The target is a cupin type-2 domain-containing protein.

Target sequence: MENELFHFENQNDWEVVGKGVKRQIAVHSPVMMLTKVKFEKGATGELHRHPQTQISYVKSGVFHYVIDDIMHVLHGGDSCIIPSNALHGCECIVAGELIDTFNPVREDFLIK

Starting minibinder sequence: DFLDLLPDDEQRVMSRAMMPYYGGMADYYKEATDEALAKVQAGDESARAKYFNAALQYLKYRYYYYNAYKRLKRVNGEDPNADLDFVEI

Here is the predicted structure of the unmutated complex.
């Protein structure tokens, strides 16, 4: 019950999900999910699309962020919203971390 | 994608043919990005638009390459995500 409502930084449950990229699934329900994604310099979040609406908040670092052929440079404190099925991705320019939320949940991240 | 409408053997041929092209274009735009960035950092603000366009094209040609790779794996009966070091967020 309590661990379904709270996620603490010291749980140290990072998973390597690609070259220079690791992810932590923090809290979720069927209708929303929060993840944390750490990038090394030069690592990419490949362009793709999914039905979930996504918000990406830059906790730290510098990212080229692309949504539907529109690119901006995002720094710590910046954010973007990715509409359902929009083509999106990023490249890490200065090592950092994204806080990503999804509505509804990314079921594909919850591999059993 | 129009390739989804083709038989597997045609999808395989097209994917094999296009992968080196997409990879080469990605490499080209990565180099173009680095060159334009160096000009911007040296104070040539007129290179900034080229920098952003090249950075965008780099990611797009990686995406095209990745899709061709996944298609080739799929039509060969293999896991389309095998041996990938990329992540989709």
């Amino acid at each position: 019950m309590e661990n379904e409502l709270f996620h603490f930084e010291n749980q140290n449950d990072w998973e390597v999900v690609g070259k220079g990229v690791k992810r932590q699934i923090a809290v979720h329900s069927p209708v929303m999910m929060l993840t944390k994604v750490k990038f090394e310099k030069g690592a990419t979040g490949e362009l793709h699309r999914h039905p979930q609406t996504q918000i990406s908040y830059v906790k730290s670092g510098v990212f080229h962020y692309v949504i539907d052929d529109i690119m901006h440079v995002l720094h710590g404190g910046d954010s973007c919203i990715i509409p359902s099925n929009a083509l999106h991705g990023c490249e890490c320019i200065v090592a950092g971390e994204l806080i990503d939320t999804f509505n509804p949940v990314r079921e594909d991240f919850l591999i059993k | 994608d129009f390739l989804d409408l083709l038989p597997d053997d045609e999808q395989r041929v097209m994917s094999r043919a296009m992968m080196p092209y997409y990879g080469g274009m990605a490499d080209y735009y990565k180099e173009a990005t680095d060159e334009a960035l160096a000009k911007v950092q040296a104070g040539d603000e007129s290179a900034r638009a080229k920098y952003f366009n090249a950075a965008l094209q780099y990611l797009k040609y990686r995406y095209y390459y990745y899709n061709a790779y996944k298609r080739l794996k799929r039509v060969n009966g293999e896991d389309p995500n095998a041996d990938l070091d990329f992540v989709e967020i």

All structures and binding changes here are computational predictions, not measurements.

## Mutant 1: L59M and R62V

Q: With L59M and R62V, is the binder predicted to become less sticky than the starting design?

A: Yes, far less sticky. In the binder's second helix, L59 rests against target L47, while R62 hydrogen-bonds to target T44 and forms a salt bridge with target E46. The mutant cannot be placed reliably, and the effects of the two swaps cannot be separated. The starting design remains the current lead.

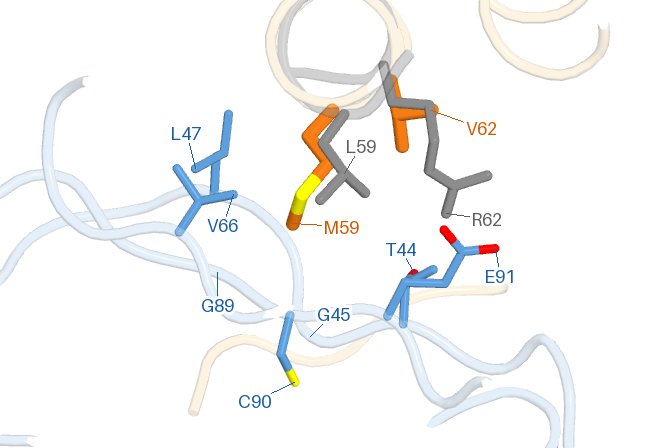
L59M and R62V near target T44, L47 and V66, with old side chains gray, new ones orange and target residues blue. Each close-up shows one of several predicted models, with close polar atoms joined by dashes; some don't hold up in repeat predictions, and the text doesn't count them.

## Mutant 2: K30Q

Q: Good or bad for predicted binding: K30Q?

A: Neither, so the current lead stays. K30, in the binder's first helix, forms a salt bridge with target E91. Neutral glutamine finds no lasting partner, and binder Y58 also loses touch with E91, which suggests that these contacts contribute little.

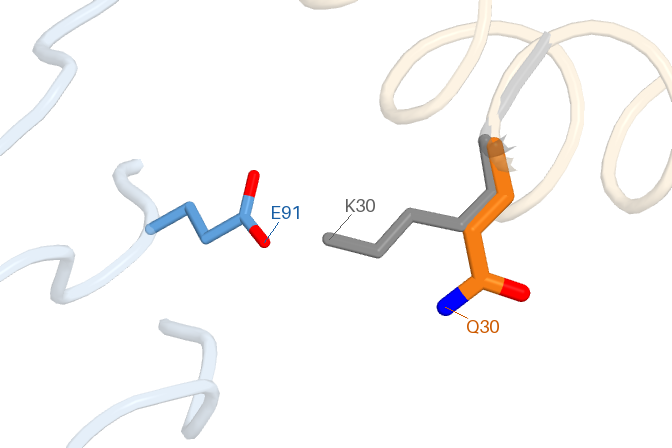
K30Q beside target E91.

## Mutant 3: R62N

Q: Does R62N weaken or strengthen the binder's modelled grip?

A: It weakens it greatly, and the swap is dropped. No dependable binding arrangement emerges. Asparagine is polar but short and uncharged, so it probably cannot replace arginine's links to target T44 and E46.

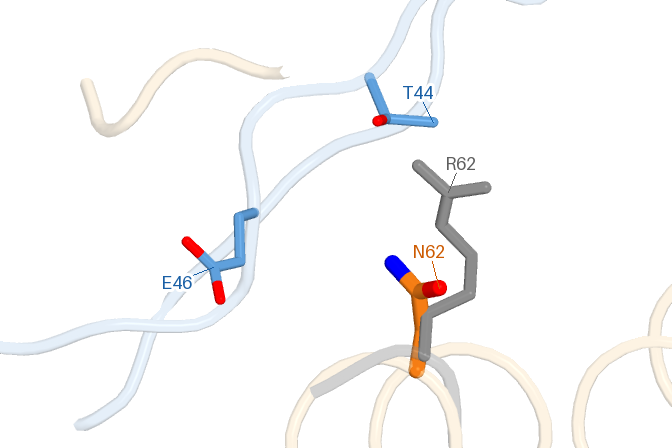
R62N with target T44 and E46.

## Mutant 4: I89S

Q: Is I89S expected to raise, lower or preserve binding?

A: Lower it sharply, so isoleucine stays. The binder's last residue, I89, nestles against target F39 while its backbone hydrogen-bonds to target H48 and H88. The mutant's placement is uncertain, but serine offers the same backbone groups, so the missing hydrophobic side chain is the likely cause.

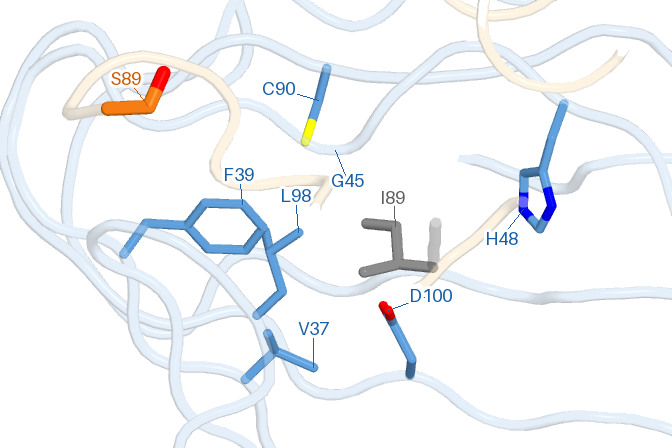
I89S overlaid on the current lead's pose, near target V37, F39 and H48.

## Mutant 5: Y51S and L59F

Q: Do Y51S and L59F make the binder less sticky in the prediction?

A: Yes, much less, and neither is kept. Y51, in the binder's second helix, leans on target H64 and hydrogen-bonds to it. Serine may fall short of that partner, while phenylalanine may crowd the space beside target L47. With no trustworthy structure for the pair, either could be responsible.

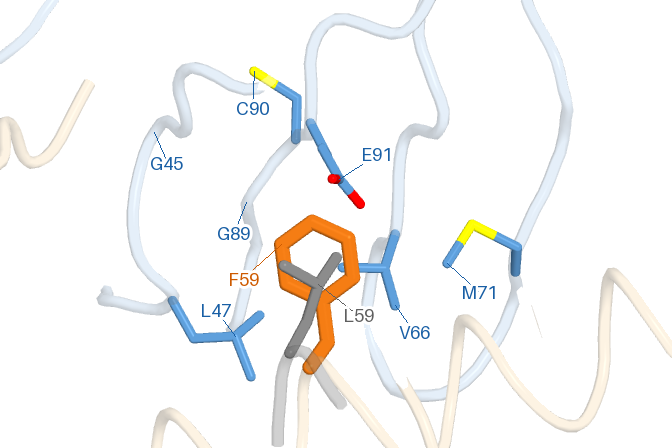
L59F among target L47, V66, M71 and C90.

## Mutant 6: L59E

Q: Is L59E good or bad for computed binding?

A: Very bad, so leucine stays. The mutant finds no convincing fit. Glutamate brings a negative charge where leucine meets the oily side chain of target L47, and shielding that charge from water is probably costly.

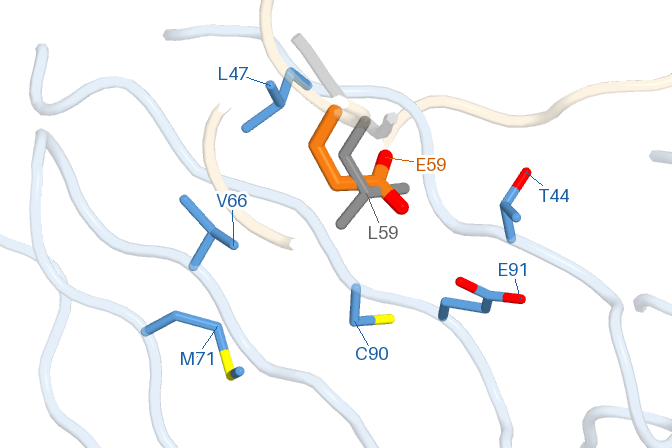
L59E near target L47, V66 and E91.

## Mutant 7: R62F

Q: Does the predicted grip weaken or strengthen with R62F?

A: It weakens greatly, and the current lead stands. How this mutant would sit is unclear. Phenylalanine is large but can form neither the salt bridge to target E46 nor the hydrogen bond to target T44, suggesting that bulk cannot stand in for arginine's chemistry.

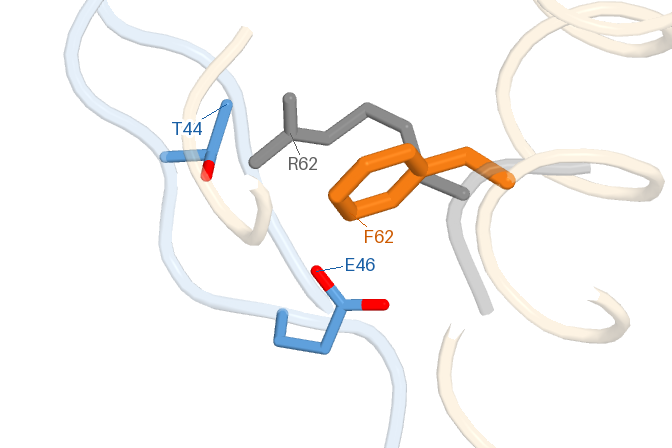
R62F overlaid on the current lead's pose, beside target T44 and E46.

## Mutant 8: Y58H

Q: Does Y58H raise, lower or preserve modelled binding?

A: It roughly preserves it and is not adopted. Y58, in the binder's second helix, lies against target E91. The smaller histidine only grazes that residue, and binder K30 loses its salt bridge to it. Again, contact with target E91 seems dispensable.

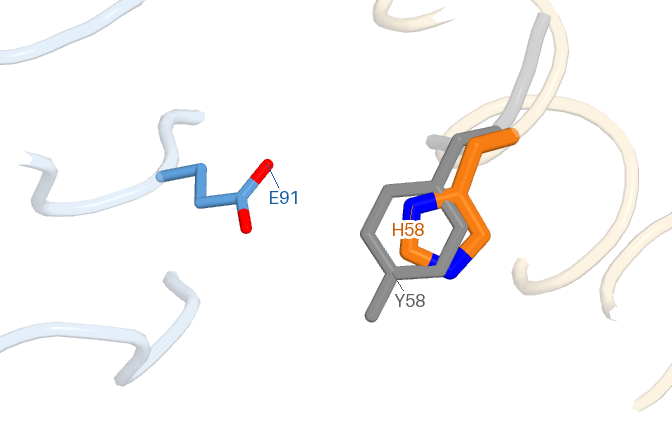
Y58H next to target E91.

## Mutant 9: F52K

Q: With F52K, is the binder predicted to become less sticky?

A: No, far stickier, and this mutant becomes the current lead. F52, in the binder's second helix, touches target V73. Lysine instead lies along target M71 and hydrogen-bonds to target H72, so its flexible carbon chain and polar tip may suit this strand better than a rigid ring.

Nearby, binder Y51, A55 and L59 gain contacts with target V73, H64 and V66, respectively. This apparently closer seating may outweigh the loss of hydrogen bonds from binder R62 to target T44 and from binder D85 to target K19.

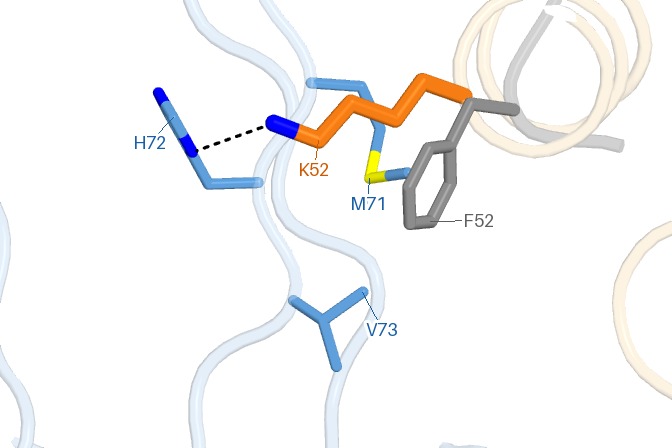
F52K alongside target M71, H72 and V73.

## Mutant 10: V87S and I89L

Q: Good or bad for expected binding: V87S with I89L?

A: Very bad, and both are dropped. In the binder's tail, V87 touches target V17 and V21 and pairs its backbone with that of target E46, while I89 meets target V37 and F39. The mutant has no reliable placement. Serine removes a hydrophobic surface and leucine branches differently, so either could spoil the fit.

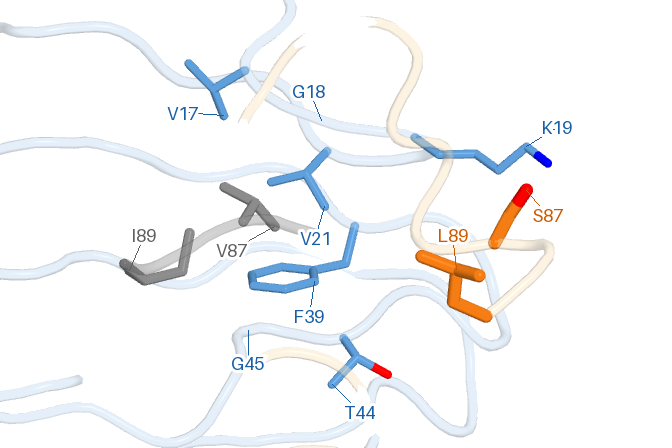
V87S and I89L overlaid on the current lead's pose, near target V17, V21 and F39.

## Mutant 11: Y63R

Q: Does Y63R weaken or strengthen the computed grip?

A: Neither: it is essentially unchanged, and tyrosine stays. At this second-helix position, arginine keeps tyrosine's contacts with target L47 and L87 and adds a hydrogen bond to the L47 backbone. Binder Y51 and L84 gain contacts with target M71 and G18, respectively, but binder E88 loses a hydrogen bond to target H48. These changes may cancel out.

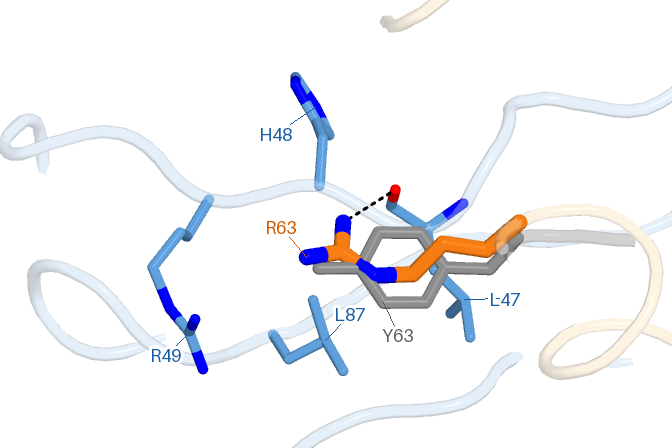
Y63R with target L47, H48, R49 and L87.

## Mutant 12: R62T

Q: Is R62T predicted to raise, lower or preserve binding?

A: Lower it greatly, so arginine stays. Threonine holds no steady contact, giving up both target T44 and the salt bridge to target E46. Binder E88 also loses its hydrogen bond to target H48 and sits close to E46, where the two negative charges probably repel.

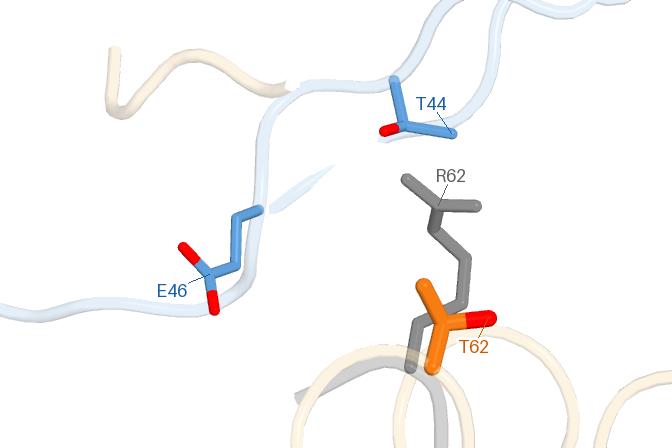
R62T near target T44 and E46.

## Mutant 13: Y58E and L59T

Q: With Y58E and L59T, does the modelled binder become less sticky?

A: Yes, far less, and neither is kept. In the current lead, L59 sits among target L47, V66 and C90. Threonine may be too small and polar for that patch, and glutamate at binder position 58 may repel target E91. No credible complex emerges to distinguish these explanations.

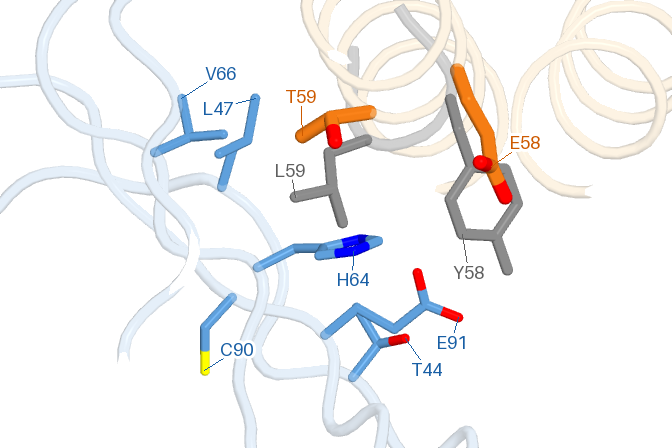
Y58E and L59T overlaid on the current lead's pose, near target L47, V66, C90 and E91.

## Mutant 14: V87W and I89N

Q: Are V87W and I89N together good or bad for predicted binding?

A: Very bad, and the current lead stands. Both tail positions lose their hydrophobic partners: tryptophan merely brushes target T44, and asparagine makes no lasting contact. The binder shifts, losing hydrogen bonds from its L84 to target K19 and its E88 to target H48. Excess bulk, added polarity or both may dislodge the tail.

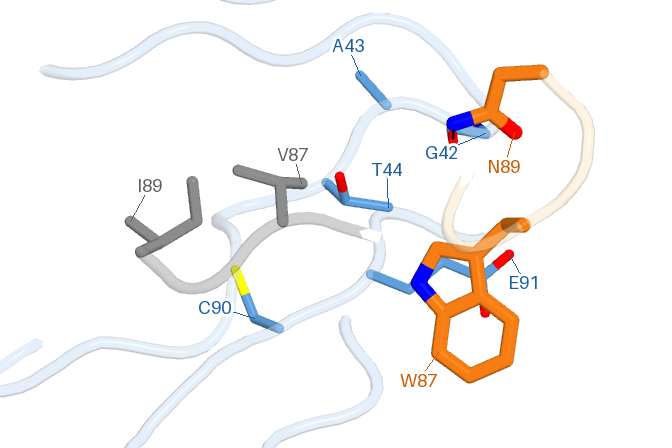
V87W and I89N near target G42, A43 and T44, with the old binder overlaid on the new pose.

## Mutant 15: K52V and Y66K

Q: Do K52V and Y66K weaken or strengthen the expected grip?

A: They strengthen it, and both enter the current lead. Valine keeps the contact with target M71 but gives up the hydrogen bond to target H72. Farther along the helix, Y66 rests against target E46, whereas K66 hydrogen-bonds to the backbone of target L47. That bond may help, although binder L84 and E88 lose hydrogen bonds to target K19 and H48. This pair alone cannot show which swap earns the gain.

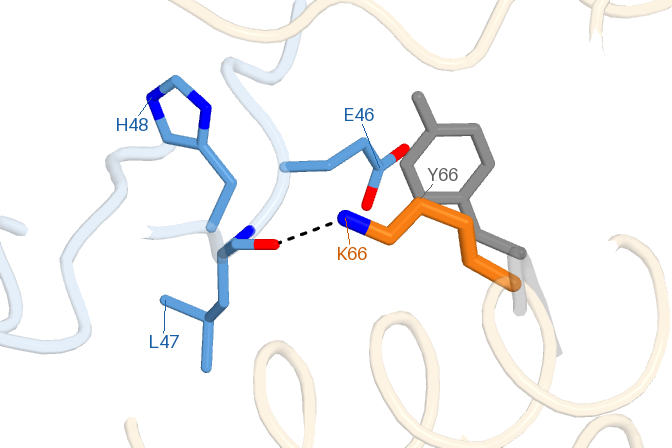
Y66K beside target E46, L47 and H48.

## Mutant 16: A47M and V52K

Q: Do A47M and V52K raise, lower or preserve computed binding?

A: They roughly preserve it, and neither is adopted. Binder position 47, in the second helix, makes no steady target contact as alanine or methionine. K52 touches target M71, as valine does, and adds a hydrogen bond to its backbone. Unless A47M hides a difference, lysine and valine serve about equally well, pointing indirectly to Y66K for the previous gain.

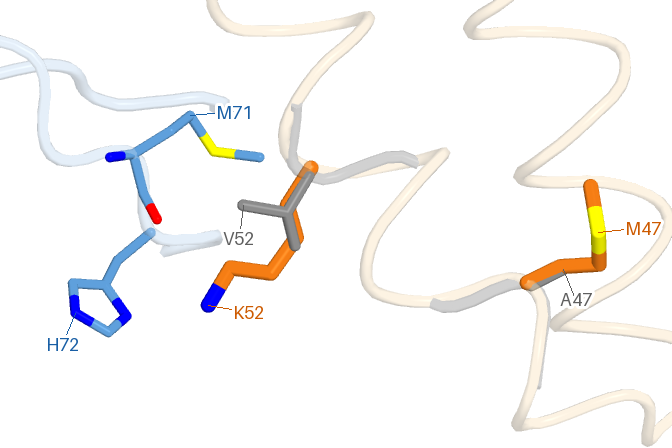
A47M and V52K, with target M71 and H72.

## What the target wants

The best design overall is mutant 15, which carries F52V and Y66K relative to the start. It is predicted to bind far better than the starting design, with a confidently modelled interface.

Final sequence: DFLDLLPDDEQRVMSRAMMPYYGGMADYYKEATDEALAKVQAGDESARAKYVNAALQYLKYRYYYKNAYKRLKRVNGEDPNADLDFVEI

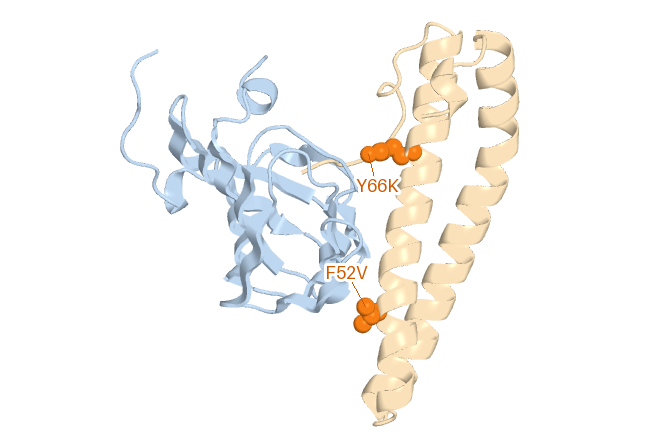
The final complex, with the target pale blue, the binder pale orange and the changed side chains V52 and K66 as orange spheres.

The predictions favor a binder anchored by its second helix and its tail. On the helix, they favor leucine at 59 against target L47, V66 and C90, and a long, positive arginine at 62 paired with target E46. In the tail, they favor hydrophobic isoleucine at 89 against target V37 and F39, and probably compact valine at 87 against target V17 and V21, though that position is never changed alone.

At binder position 52, lysine or valine against target M71 appears preferable to phenylalanine, and lysine at 66 probably helps by reaching the backbone of target L47. There is latitude for glutamine at binder position 30, histidine at 58 or arginine at 63.

The predictions argue against a negative charge at binder position 59, a short or aromatic neutral replacement for R62, and a small polar side chain at 89.